The target is a bacterial four helix bundle protein.

Target sequence: MKEESIIQKKSFAFAIEIYHLSKQLVAKKQFSIADQILRSGTSIGANVEEGHGGHSLKEFSLRISTAYKEAGETRYWLKLLMATGSLSEDQAGKLRTLSLEP

Starting nanobody, numbered sequentially along the chain: QVQLVESGGGSVQAGGSLRLSCAASGSISNILIMGWFRQAPGKEREGVAALVVRGDLTYYADSVKGRFTVSLDNAKNTVYLQMNSLKPEDTALYYCAADEPPTGSDYDLSDYNYWGQGTQVTVSA

The two are predicted to dock like this:
């Protein structure tokens, strides 16, 4: 039985951190950005899982490429939150190490 | 920008093994996925195996699961396809391909960006 991949583990851990960040933002009534980053940030792992379970190379490639695209969008939101003081350096560092970004 | 050079093809008897190599060069820092495709005479090209370059997630076609293994040597920027328990139906021209992450307006996520020239694998009964 194949062990869970590094990308699967990292993208799930990333989703957990994004979930917590989203809850913090909601508590500060930053609803719009919370919703945006939750959608994009959890979509990374969701697409990785869809690719892993895919039945064709095309599906695999499409899902992984989509996961990377969602990672890019999420990174933009994180940069915005850092620039506006809504993201702690500790959280930013943790998310950076879990990112799919090169 | 990216050049892919396959090697390792040849002729073997059924049950034998071959190891294909695909050396990547050029502007390779952005490659996301590398994979192997094959095309037999009179048939459409089909995906065989692929891996995510900066992860260890892999894909295998059902017809090759358990017999083929794709792997990456990051130091040499080389992707391998280890083919064991070869069957006559594995006879084909094997292509290495590489895909980059999508950029701005480019949304064709299903096509690979770069292709090698192919290396022939022939499996005799």
């Amino acid at each position: 039985m194949k062990e869970e991949s590094i990308i699967q583990k990292k993208s799930f851990a990333f989703a957990i951190e994004i979930y917590h960040l989203s809850k913090q933002l909601v508590a500060k009534k930053q609803f719009s950005i919370a919703d945006q980053i939750l959608r994009s940030g959890t979509s990374i792992g969701a697409n990785v899982e869809e690719g892993h379970g895919g039945h064709s190379l095309k599906e695999f490639s499409l899902r992984i490429s989509t996961a990377y695209k969602e990672a890019g969008e999420t990174r933009y939101w994180l940069k915005l939150l850092m620039a506006t003081g809504s993201l702690s350096e500790d959280q930013a560092g943790k998310l950076r190490t879990l990112s799919l970004e090169p | 920008q990216v050049q892919l050079v396959e090697s390792g093809g040849g002729s073997v008897q059924a049950g034998g093994s071959l190891r294909l190599s695909c050396a990547a060069s050029g502007s390779i820092s952005n490659i996301l996925i590398m994979g192997w495709f094959r095309q037999a005479p009179g048939k459409e090209r089909e995906g065989v195996a692929a891996l995510v370059v900066r992860g260890d997630l892999t894909y295998y076609a059902d017809s090759v699961k358990g017999r083929f293994t794709v792997s990456l040597d990051n130091a040499k920027n080389t992707v391998y396809l280890q083919m064991n328990s070869l069957k006559p139906e594995d006879t084909a021209l094997y292509y290495c391909a590489a895909d980059e992450p999508p950029t701005g307006s480019d949304y064709d996520l299903s096509d690979y960006n770069y292709w090698g020239q192919g290396t022939q694998v022939t499996v005799s009964a």

All structures and binding effects described here are computed predictions, not measurements.

## Design 1: I28T + P101R + D106S

The binder's I28 sits in CDR1, with P101 and D106 in CDR3, and none has a steady hold on the target. Swapped together, they give a design that ranks better and becomes the working design.

The new R101 forms a salt bridge with target E101, while T28 and S106 make no lasting contact. Elsewhere, binder D99 gains a hydrogen bond to target S65, and binder P102 and S110 settle against target Y68 and K58, respectively. CDR3 may be better seated overall, but no single swap can take the credit.

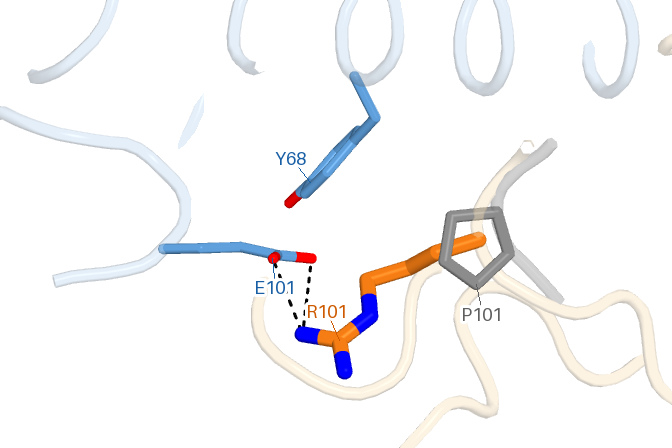
P101R near target Y68 and E101, with the old side chain in gray, the new one in orange and target residues in blue. Dashes in these pictures mark polar contacts in a single prediction; the text follows the consensus of the predictions, so the two can differ.

## Design 2: S110G + Y112F

In CDR3, S110 rests against target K58 and L62, and Y112 hydrogen-bonds to target S61. The pair of swaps is expected to enhance affinity, and both are carried forward.

Target S61 now bonds to the backbone of G110, while F112 lies against target L57 and S61. Binder P102 lets go of target S65. Glycine may let the backbone approach the helix, leaving a nonpolar ring free to cover the target's leucine.

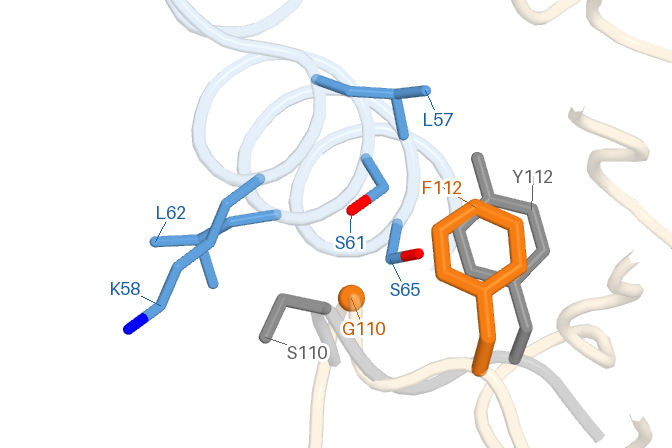
S110G + Y112F beside target L57, K58, S61 and L62.

## Design 3: Y59I + T103H

Y59, in CDR2, covers target S56, L57 and F60 and hydrogen-bonds to the backbone of that leucine. T103, in CDR3, only grazes target K69. This design ranks far worse than the working design.

I59 reaches the same residues but has no hydroxyl to make the bond, and H103 finds no steady partner. Binder G110 also loses its bond to target S61, despite new contacts elsewhere. The lost tyrosine is the likelier cause, though the swaps are not tested separately.

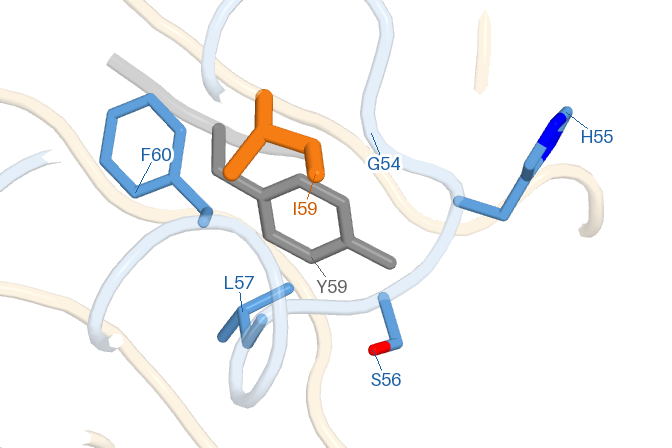
Y59I next to target S56, L57 and F60.

## Design 4: D99L

The binder's D99, in CDR3, hydrogen-bonds to target S65. With leucine in its place, the design ranks better and takes over as the working design.

L99 only brushes target S61 and S65, while binder I33 gains contact with target F60. A carboxylate is costly to pull out of water, and its bond to serine may not have repaid that cost. The benefit probably comes more from removing the charge than from leucine's own packing.

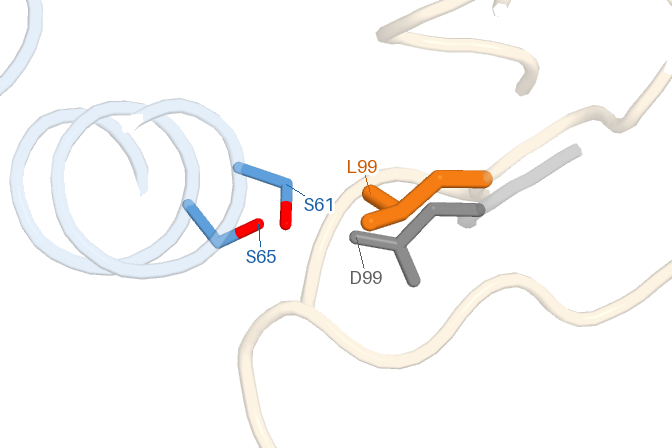
D99L facing target S61 and S65.

## Design 5: V52Y + G104A

V52, in CDR2, nestles against a hydrophobic patch formed by target I7, F60 and I64, while G104 in CDR3 skims target K69. These swaps are expected to reduce affinity and are dropped.

Y52 keeps both isoleucines and hydrogen-bonds to target Y68, but leaves F60. A104 still only skims the lysine, and binder R101 shifts from target E101 toward Y68. The patch may suit a compact side chain better than a long ring.

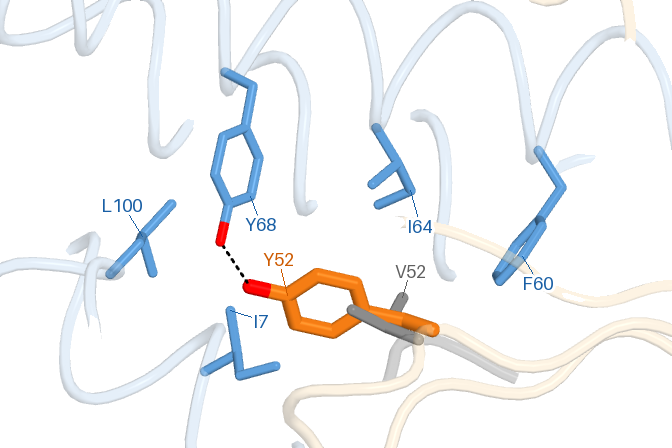
V52Y among target I7, F60, I64 and Y68.

## Design 6: L99K + F112Y

In CDR3, L99 lightly touches target S61 and S65, and F112 lies on target L57 and S61. The result ranks worse than the working design.

K99 brings a charge back without finding a salt bridge. Y112 regains its bond to target S61 but leaves target L57. Binder G110 loses its own bond to that serine, and binder I33 comes off target F60. New contacts from binder L109 apparently do not compensate, and either swap could be responsible.

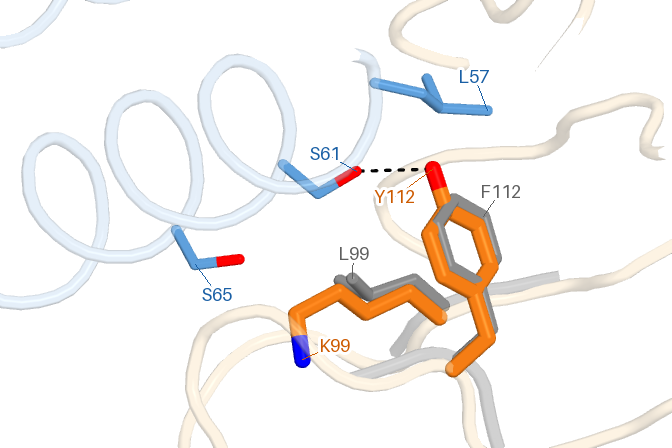
L99K + F112Y near target L57, S61 and S65.

## Design 7: L57F + R101D

The binder's own L57, in CDR2, sits against target H52, F60 and I64, and its R101 pairs with target E101. Predicted affinity falls with these swaps.

F57 keeps the leucine's partners and adds target S5, Q8 and V48. D101 loses the salt bridge and touches target P102 instead. An acid near the target's glutamate may be unfavorable, or the ring may crowd its site. Either way, touching more of the target does not guarantee a better design.

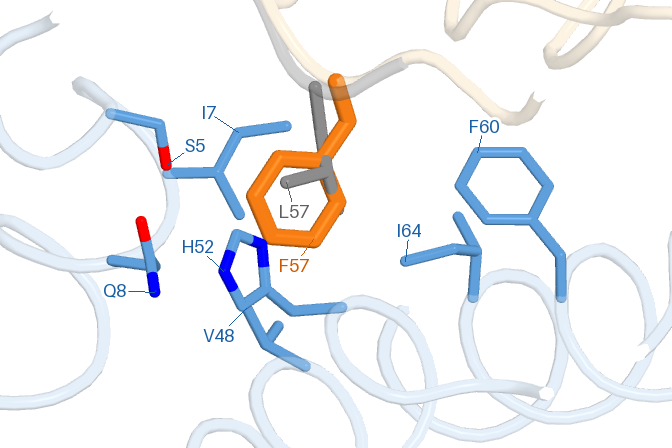
L57F amid target S5, Q8, V48, H52, F60 and I64.

## Design 8: D111E

D111, in CDR3, forms a salt bridge with target K58. Lengthening it to glutamate leaves the ranking about the same, and the working design keeps its aspartate.

E111 has no steady contact with the target, so the bridge seems to be worth little. Charge pairs exposed to water often contribute less than their appearance suggests.

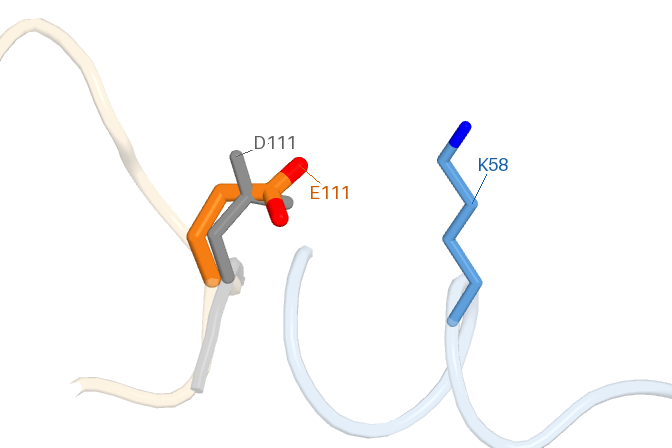
D111E beside target K58.

## Design 9: D56N + Y59R + R101V

In CDR2, D56 touches target S5 and I6 and bonds to the I6 backbone, while Y59 covers target S56, L57 and F60 and bonds to the L57 backbone. R101 in CDR3 pairs with target E101. Changing all three gives a design that ranks worse.

N56 barely reaches the serine, R59 bonds to the backbone of target G54 and H55 instead, and V101 rests on target Y68 and P102. Binder F37 and F112 both lose target L57. Disturbing the CDR2 bonds and the packing around that leucine plausibly explains the decline.

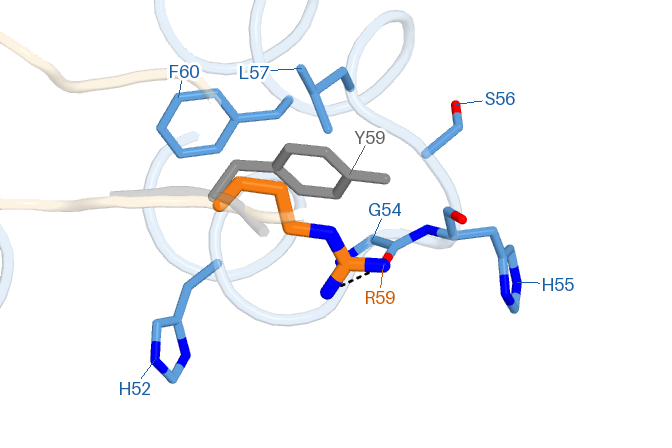
Y59R alongside target G54, H55, L57 and F60.

## Design 10: S106Q

The binder's S106, in CDR3, has no regular partner on the target. Glutamine here is expected to leave affinity essentially unchanged, and it is not adopted.

Q106 just grazes target K69. The position probably faces mostly water, where one neutral polar side chain serves as well as another.

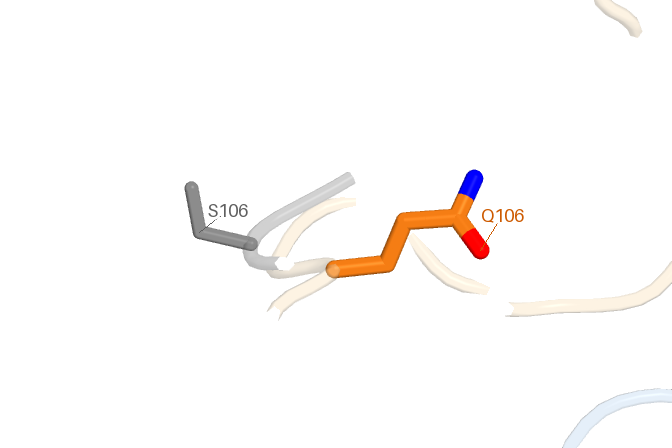
S106Q, with no target residue close enough to draw.

## Design 11: G55P + Y59E

G55, in CDR2, makes glancing contact with target I7, and Y59 lies across target S56, L57 and F60, bonded to the leucine's backbone. The combination ranks worse than the working design.

P55 packs against target I6 and I7, and E59 forms a salt bridge with target K2. However, the backbone bond is gone, and binder F37 and F112 again lose target L57. A charge pair seems a poor substitute for the tyrosine, though proline may also strain the loop.

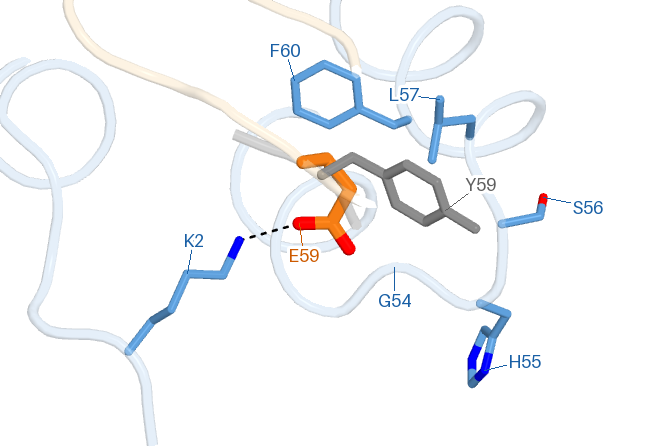
Y59E near target K2, L57 and F60.

## Design 12: L109I + D111L + F112L

Along CDR3, L109 touches target K69 and bonds through its backbone to target K58. D111 pairs with the same K58, and F112 covers target L57 and S61. Together, the swaps are expected to reduce affinity.

I109 contacts target L62, S65 and K69 but loses the backbone bond. L111 drifts free, and L112 hardly reaches target L57. Since the salt bridge looked dispensable in design 8, the missing ring or backbone bond is the more likely cause.

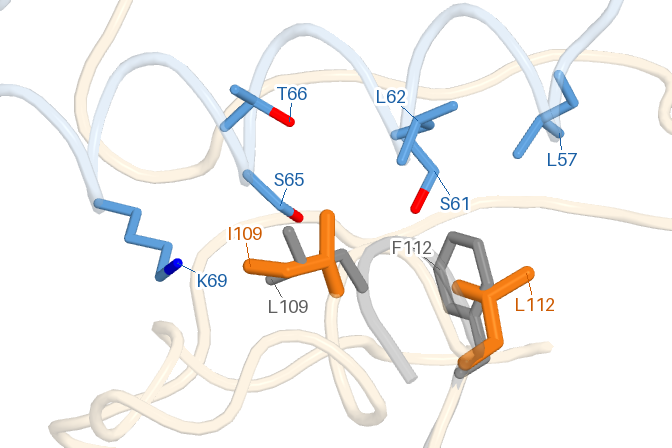
L109I + F112L opposite target L57, S61, L62, S65 and K69.

## Design 13: R101P + G110S + F112Y

These swaps restore three starting residues in CDR3. They replace R101, paired with target E101; G110, whose backbone bonds to target S61; and F112, on target L57 and S61. The design ranks worse.

P101 touches target Y68, S110 bonds to target K58, and binder D108 takes over the K58 salt bridge from D111. As in design 6, Y112 bonds to target S61 and leaves target L57. The predictions seem to prefer that serine paired with the binder's backbone, although the swap at 101 may contribute too.

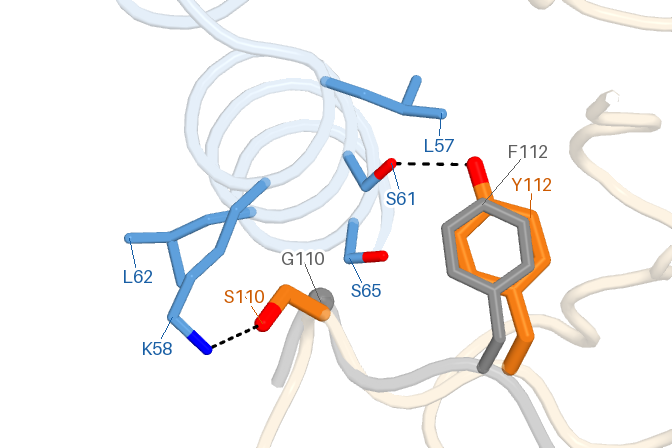
G110S + F112Y next to target L57, K58, S61 and L62.

## Design 14: A50V + G55W + L57H

All three positions lie in CDR2. A50 touches target L57 and F60, G55 brushes target I7, and binder L57 meets target H52, F60 and I64. Enlarging them is expected to reduce affinity.

V50 keeps the same partners. W55 spreads over target I6, I7, K10 and L100 and bonds to Y68, while H57 adds a bond to target S5. Meanwhile, binder I33 loses target F60 and binder V52 loses target I7. Added bulk may be displacing existing hydrophobic contacts, and histidine is rather polar for this patch.

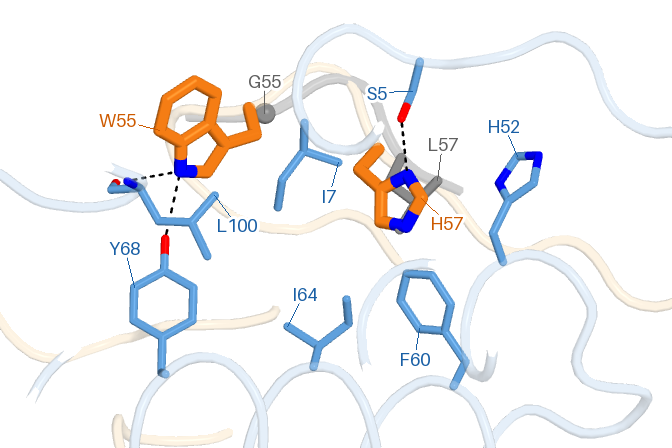
G55W + L57H around target S5, I7, F60, I64 and Y68.

## Design 15: L99A + E100L + D111E

In CDR3, L99 skims target S61 and S65, E100 has no steady contact, and D111 pairs with target K58. The ranking is effectively level, so the working design stands.

A99 barely meets target S61, and neither L100 nor E111 engages the target. Binder I33 loses target F60, while binder L32 and D56 gain contacts. Unless the swaps offset one another, this suggests that being uncharged matters more than size at position 99.

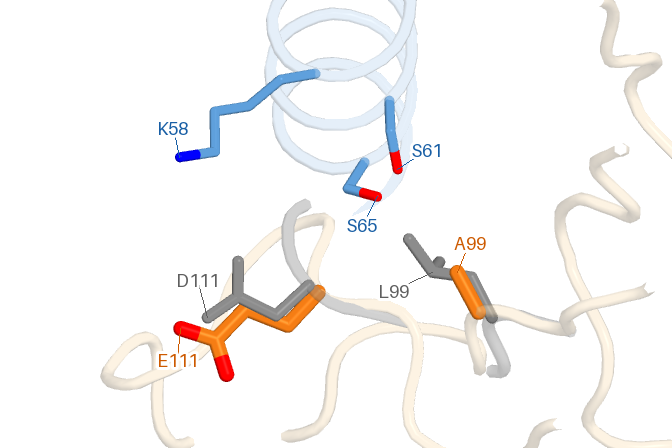
L99A + D111E near target K58, S61 and S65.

## Design 16: D56V + L109G + D111A

D56 in CDR2 touches target S5 and I6 and bonds to the I6 backbone. In CDR3, L109 touches target K69, and both its backbone and the D111 side chain engage target K58. This trio ranks worse than the working design.

V56 only grazes target S5, G109 only grazes target L62, and A111 makes no steady contact. Binder Y107 picks up target T66 and K69, apparently too little to offset loosening both loops.

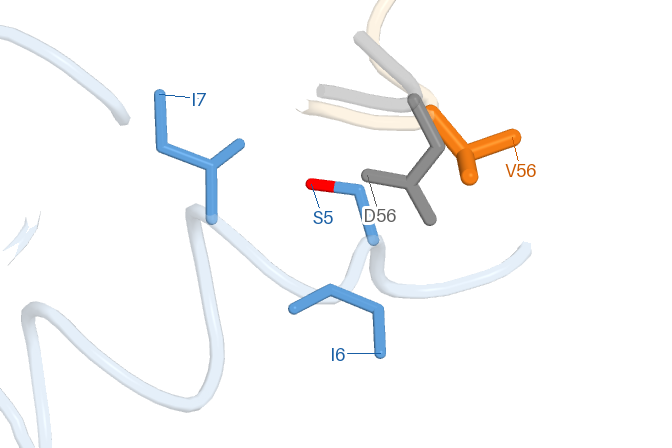
D56V beside target S5, I6 and I7.

## Design 17: R101N

The binder's R101, in CDR3, holds a salt bridge to target E101. With asparagine there, expected affinity stays about the same, and the swap is not kept.

N101 gives up the bridge and rests against target P102. The charge pair therefore looks optional, and its loss alone probably does not explain designs 7, 9 and 13.

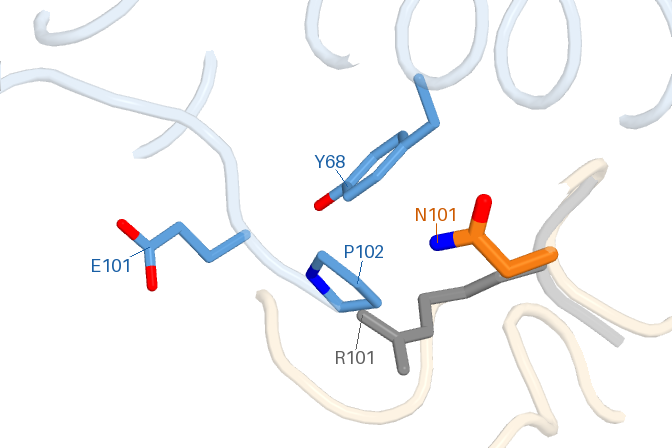
R101N near target Y68, E101 and P102.

## The resulting nanobody

The best overall is design 4, carrying I28T + D99L + P101R + D106S + S110G + Y112F. It ranks far better than the starting nanobody, and its interface is predicted with confidence.

Final sequence: QVQLVESGGGSVQAGGSLRLSCAASGSTSNILIMGWFRQAPGKEREGVAALVVRGDLTYYADSVKGRFTVSLDNAKNTVYLQMNSLKPEDTALYYCAALERPTGSSYDLGDFNYWGQGTQVTVSA

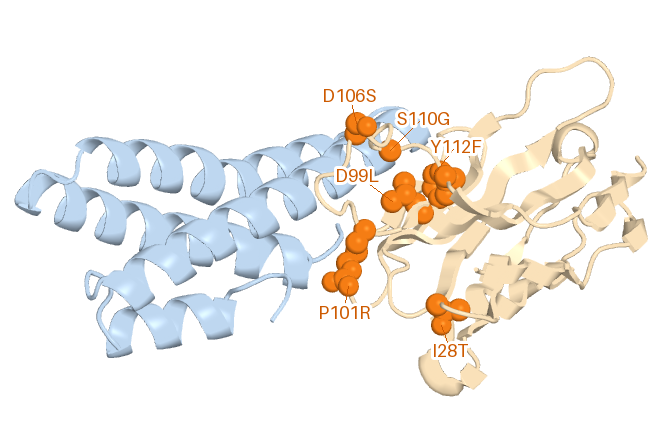
The final complex, with the target in pale blue, the binder in pale orange and side chains that differ from the start as orange spheres.

## What this target wants

The predictions favor close nonpolar packing on target I7, L57, F60, I64 and Y68. The binder supplies it through L32, I33, F37, A50, V52, L57, P102 and F112. Compact side chains appear to suit positions 50, 52 and 57, since designs that enlarge them rank worse even with added contacts.

Hydrogen bonds involving backbone atoms accompany that packing. The favored binder has Y59 bonded to target L57, D56 to target I6, L109 to target K58 and G110 to target S61. Every design replacing one of these residues ranks worse, though always alongside other swaps.

In CDR3, the predictions favor an uncharged residue at 99 and glycine at 110 with phenylalanine at 112. Position 106 appears tolerant, and the salt bridges from binder 101 and 111 can each be lost with little predicted effect. They argue against a charge at 99, extra bulk in CDR2, and trading the binder's Y59 for an aliphatic or charged side chain.